Q: An arginine on a loop of the target sits amid the antibody's binding loops. What are the two molecules?

A: The target is a MaoC family dehydratase from Alphaproteobacteria, possibly one domain of it, and the binder is an antibody Fv. All structures and outcomes here are computed, not measured, with each swap judged from a modelled interface.

Q: I have these sequences, numbered sequentially along each chain.

Target: MPAVDRAYVGHRFRPVAAVVEPRRLHAFFKAIGETNPAVIDPDESGLVAIPPTYLFCLEMLDADNPFGFVEEIGIGIGDILHADQSFTYHRPVHVGDRLTFQARVSDIFDKKNGQLTFVIQHVAVTDQNGRLAAEIRRTFVIKQEAPLQ

Starting Fv: VH: QVQLLESGGKLVKPGGSLRLSCAASGFTFRDYQMIWIRQAPGKGLEWISYINRFPKYKIYADSLMGRFTISRDNAKNSLYLQMNSLRTEDTAVYYCARLVNEPGDDPSDKLYIDHWGQGTLVTVSS VL: DIVMTQSPLSLPVTPGEPASISCRSSQSLQDFDGVNFLEWYLQKPGQSPQLLIYLASNRASGVPDRFSGSGSGTDFTLKISRVEAEDAGVYYCMQYFLLPDTFGGGTKVEIK

That arginine is target R12. What does VL D31->H do in CDR-L1?

A: It is predicted to weaken binding greatly. D31 rests against target H122, whereas the variant has no reliable placement on the target. A bulkier, non-acidic side chain may fit poorly there, but the contacts cannot establish why.

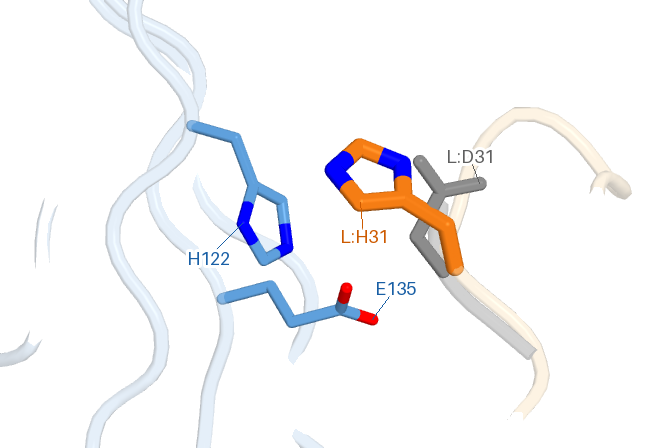
VL D31->H overlaid on the earlier pose near target H122 and E135, with the old side chain gray, the new one orange and target residues blue. In every panel, a dashed line is a polar contact in that particular model; the text follows the consensus of the predictions, so the two can differ.

Q: And VH Q33->K, in CDR-H1?

A: This comes out far behind in the prediction. Q33 grazes target G10, H11 and R12, and with lysine the complex cannot be modelled with confidence. A positive charge so near R12 is a plausible cause.

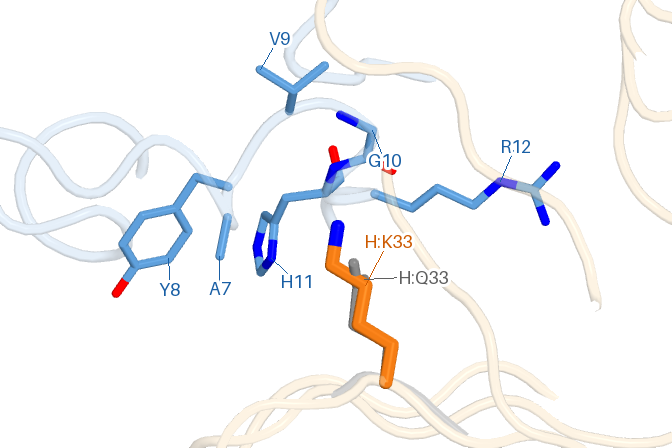
VH Q33->K overlaid on the earlier pose beside target A7 through R12.

Q: What about VH D109->S, in CDR-H3?

A: The variant is expected to be a stronger binder and becomes the current lead. Aspartate only brushes target V9, and serine brushes V9 and S106, which explains little. Removing a negative charge near target D107 may relieve repulsion.

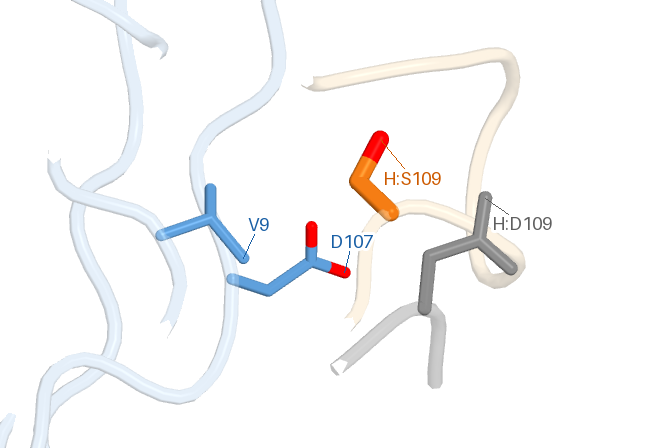
VH D109->S with target V9 and D107.

Q: How does VH Y57->Q fare in CDR-H2?

A: Predicted binding is about the same, so Y57 stays. Tyrosine lies against target F13 and R14. Glutamine keeps R14, gives up F13 and hydrogen-bonds to E72, apparently an even trade of ring packing for a polar contact.

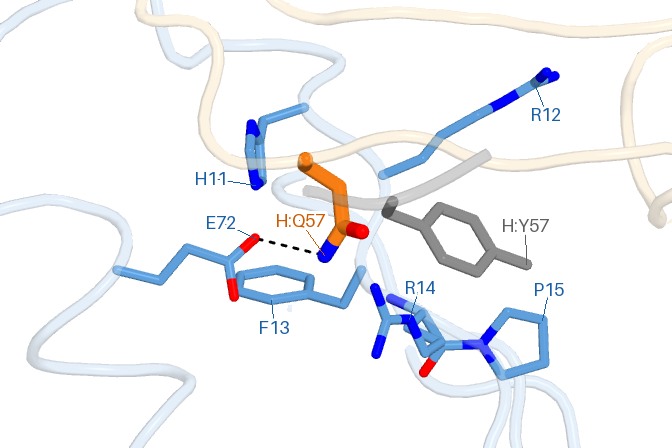
VH Y57->Q with target H11 through P15 and E72.

Q: And VH R53->L, in the same loop?

A: That swap is predicted to strengthen binding and joins the current lead. Arginine forms a salt bridge with target D5, while leucine packs against A7 and Y8 in a helix. New hydrogen bonds also appear, from VH Y50 and N52 to target H11 and from VH Q33 to the A7 backbone. Nonpolar packing may seat the loop better than a salt bridge that competes with water.

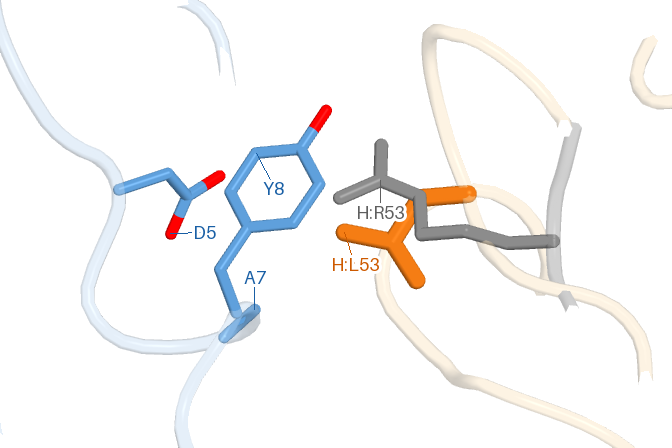
VH R53->L with target D5, A7 and Y8.

Q: What happens with VL L99->V, in CDR-L3?

A: It comes out level in the prediction and is not kept. The shorter valine loses leucine's packing on target R12 and P15, and the VH Y50 bond to target H11 goes too. The backbone hydrogen bond to target Q102 survives, so the main chain may matter more here.

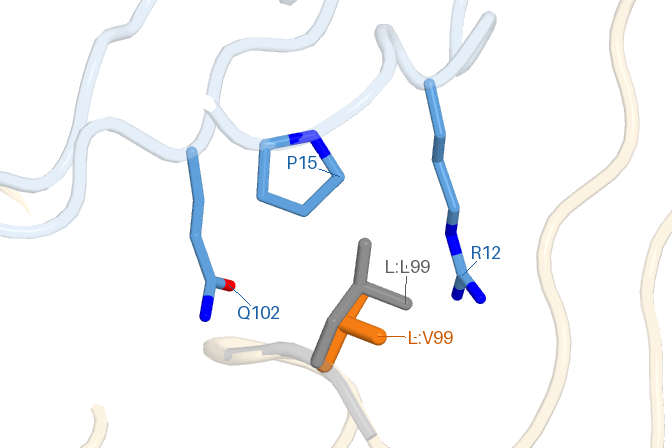
VL L99->V with target R12, P15 and Q102.

Q: And VH D105->E, in CDR-H3?

A: Expected binding hardly changes, and D105 stays. Neither residue makes lasting contact with the target, so the longer acid has no evident partner.

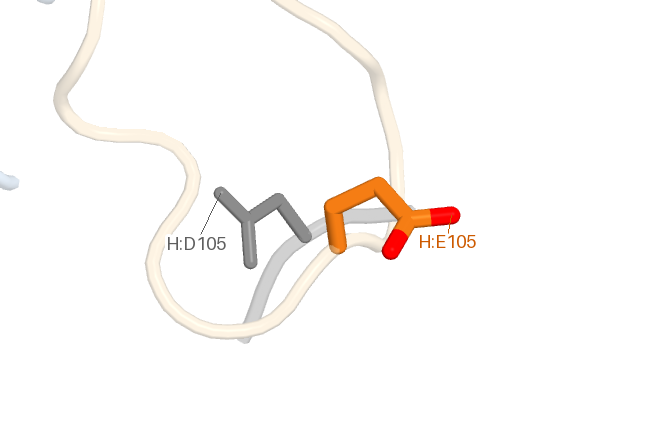
VH D105->E, with no target residue near enough to draw.

Q: What does VH Q33->M do?

A: It is predicted to bind about as tightly as the current lead, which keeps Q33. Glutamine hydrogen-bonds to the backbone of target A7 and V9. Methionine instead packs on G10 and H11, while VH N101 picks up a bond to the A7 backbone. Both neutral residues fit, which supports charge as lysine's problem.

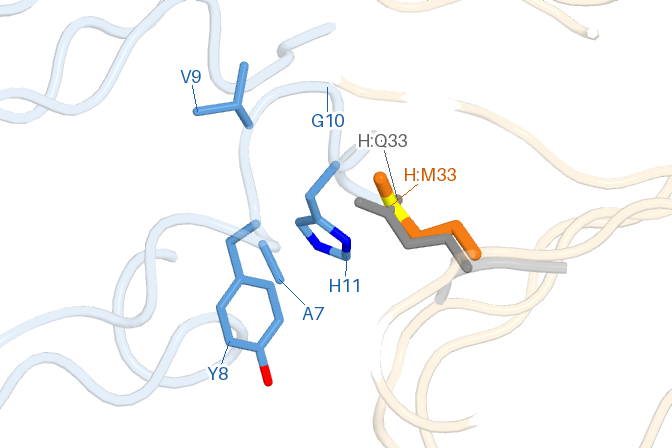
VH Q33->M with target A7 through H11.

Q: What about VL L99->Y together with VL D101->Y, in CDR-L3?

A: The pair is predicted to bind more weakly and is dropped. Y99 keeps the contacts with target R12 and Q102 but loses P15, and Y101 only skims R12 where aspartate forms a salt bridge. VL F97 gains a backbone bond to R12, but the bonds from VH Q33 and Y50 to target A7 and H11 vanish, as does VL Q27's packing on target R131. The lost charge pairing is a likely factor, though neither swap is tested alone.

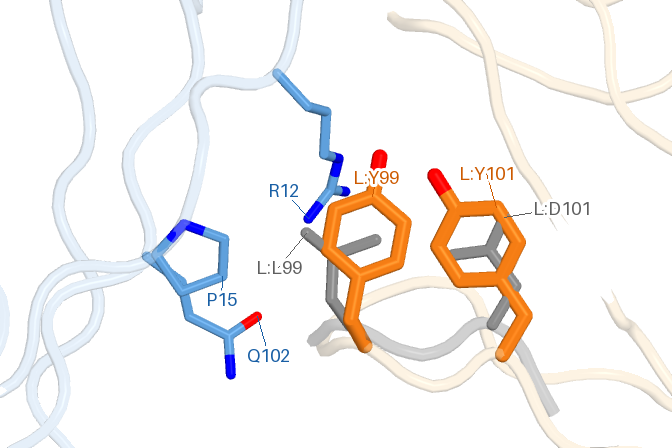
VL L99->Y and D101->Y with target R12, P15 and Q102.

Q: And VL F32->N, in CDR-L1?

A: The variant is expected to be a much weaker binder, so F32 stays. Phenylalanine spreads over target H122, E135, I136 and R137 on the strands. Asparagine keeps E135, including a backbone hydrogen bond, and bonds to T88, but leaves the rest. VH Q33 and Y50 again lose their bonds to target A7 and H11. A small polar residue probably cannot cover this surface.

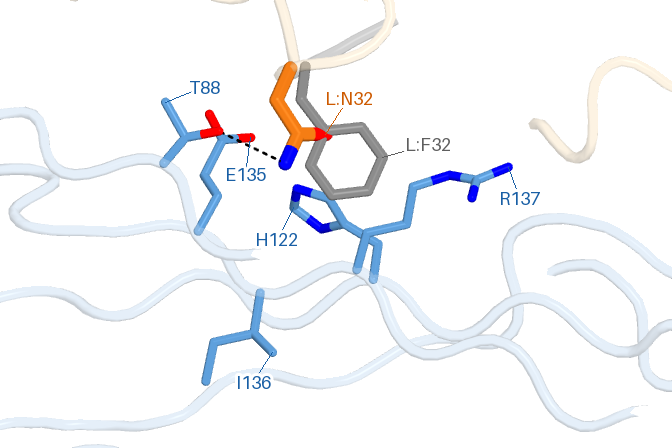
VL F32->N with target T88, H122, E135, I136 and R137.

Q: How does VL Y96->W do, in CDR-L3?

A: Predicted binding stays roughly level, and the swap is not adopted. Tyrosine only grazes target R12 in the current lead, while W96 makes a backbone hydrogen bond to it. VH N101 gains bonds to the backbone of target A7 and V9, and VH Y50 loses its bond to H11. The larger ring seems to rearrange contacts without net benefit.

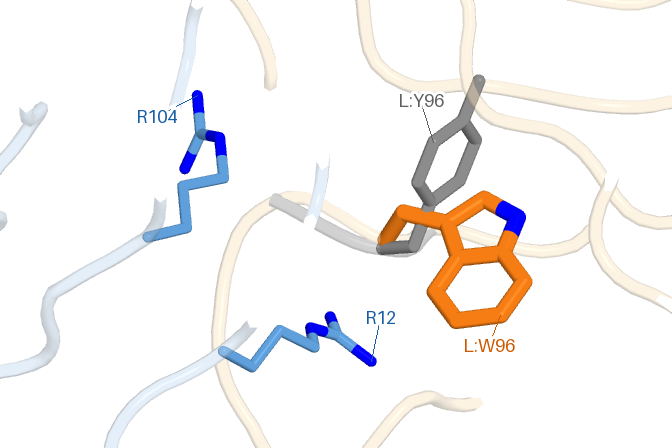
VL Y96->W with target R12 and R104.

Q: And VH F54->N in CDR-H2, with VH L99->Q in CDR-H3?

A: Together they come out ahead in the prediction, and both enter the current lead. F54 lightly touches target Y8 and E72, and asparagine touches only Y8. VH L99 has no stable target contact, whereas glutamine hydrogen-bonds to the G10 backbone, though VH N101 loses a bond to the target R6 backbone. Satisfying the loop's backbone may help, as may shedding an underused ring, but the credit cannot be divided.

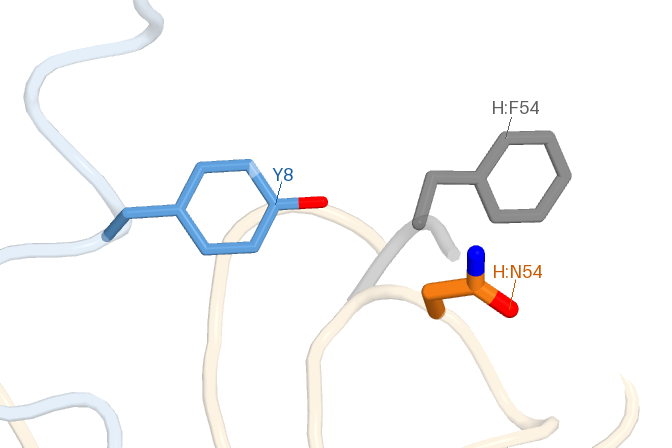
VH F54->N with target Y8.

Q: What does VL F32->M do?

A: It is expected to bind about equally well, so the current lead stands. Methionine keeps phenylalanine's contacts and also reaches target S86 and T88, while VL D31 and D33 gain packing on target H122 and R137. Set beside asparagine, this suggests the position needs nonpolar bulk, with or without a ring.

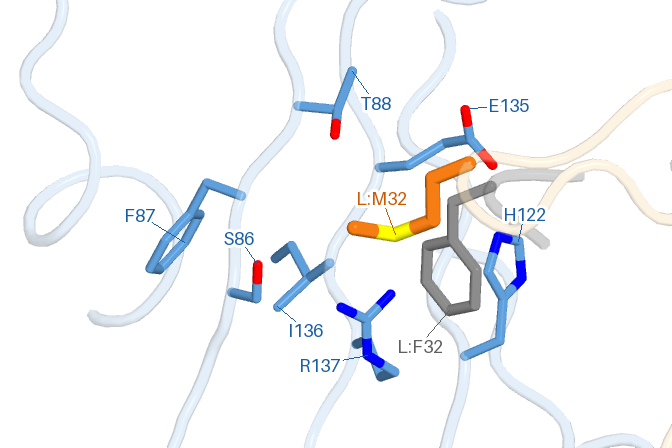
VL F32->M with target S86 through T88, H122 and E135 through R137.

Q: And VL F32->M combined with VL L99->V?

A: The prediction is essentially unchanged, and neither is kept. Methionine covers the same wider patch, and valine again gives up target R12 and P15 while holding Q102. VH I59, VL D31 and VL L98 gain packing on target P15, H122 and Q102 respectively, perhaps compensating, while VL Y96 loses its backbone bond to R12.

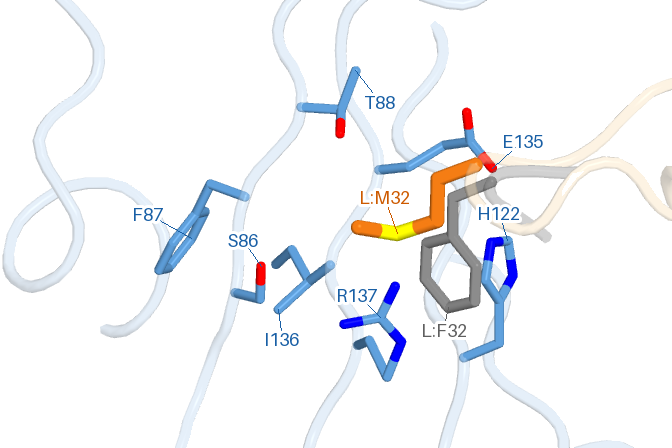
VL F32->M with target S86 through T88, H122 and E135 through R137.

Q: Which design is best overall?

A: The one carrying VH R53->L, F54->N, L99->Q and D109->S, with VL unchanged. It is predicted to bind far more tightly than the start, with a confidently modelled interface in which VH S109 hydrogen-bonds to target D107.

Its sequence: VH: QVQLLESGGKLVKPGGSLRLSCAASGFTFRDYQMIWIRQAPGKGLEWISYINLNPKYKIYADSLMGRFTISRDNAKNSLYLQMNSLRTEDTAVYYCARQVNEPGDDPSSKLYIDHWGQGTLVTVSS VL: DIVMTQSPLSLPVTPGEPASISCRSSQSLQDFDGVNFLEWYLQKPGQSPQLLIYLASNRASGVPDRFSGSGSGTDFTLKISRVEAEDAGVYYCMQYFLLPDTFGGGTKVEIK

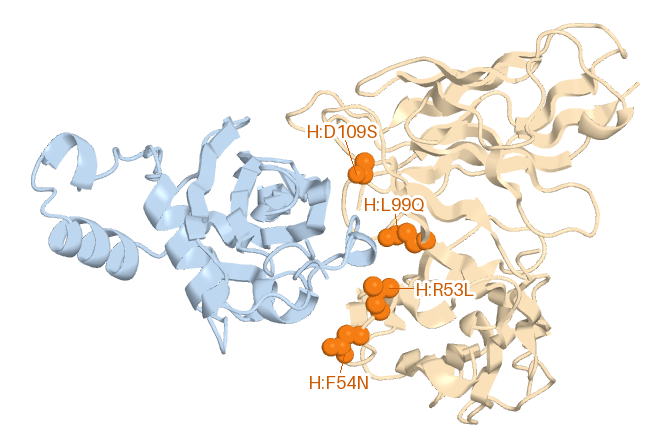
The final complex, with the target pale blue, the binder pale orange and side chains that differ from the start as orange spheres.

Q: So what does this target want from a binder?

A: Along target A7 to R12, the predictions favor neutral VH side chains: leucine at 53 against A7 and Y8, Y50 and N52 bonding to H11, and glutamine or methionine at 33. They also favor Q99 reaching the G10 backbone, tested only together with N54, and a small uncharged residue at 109 beside target D107.

On VL, they favor a large nonpolar residue at 32 over target H122 and E135 to R137. The best design also retains VL D101 and D33 paired with target R12 and R137, and CDR-L3 backbone bonds to target R12, Q102 and R104. VH 57 and 105 and VL 96 and 99 allow some variation.

The predictions argue against lysine at VH 33, histidine at VL 31, asparagine at VL 32, and tyrosines at VL 99 and 101 together.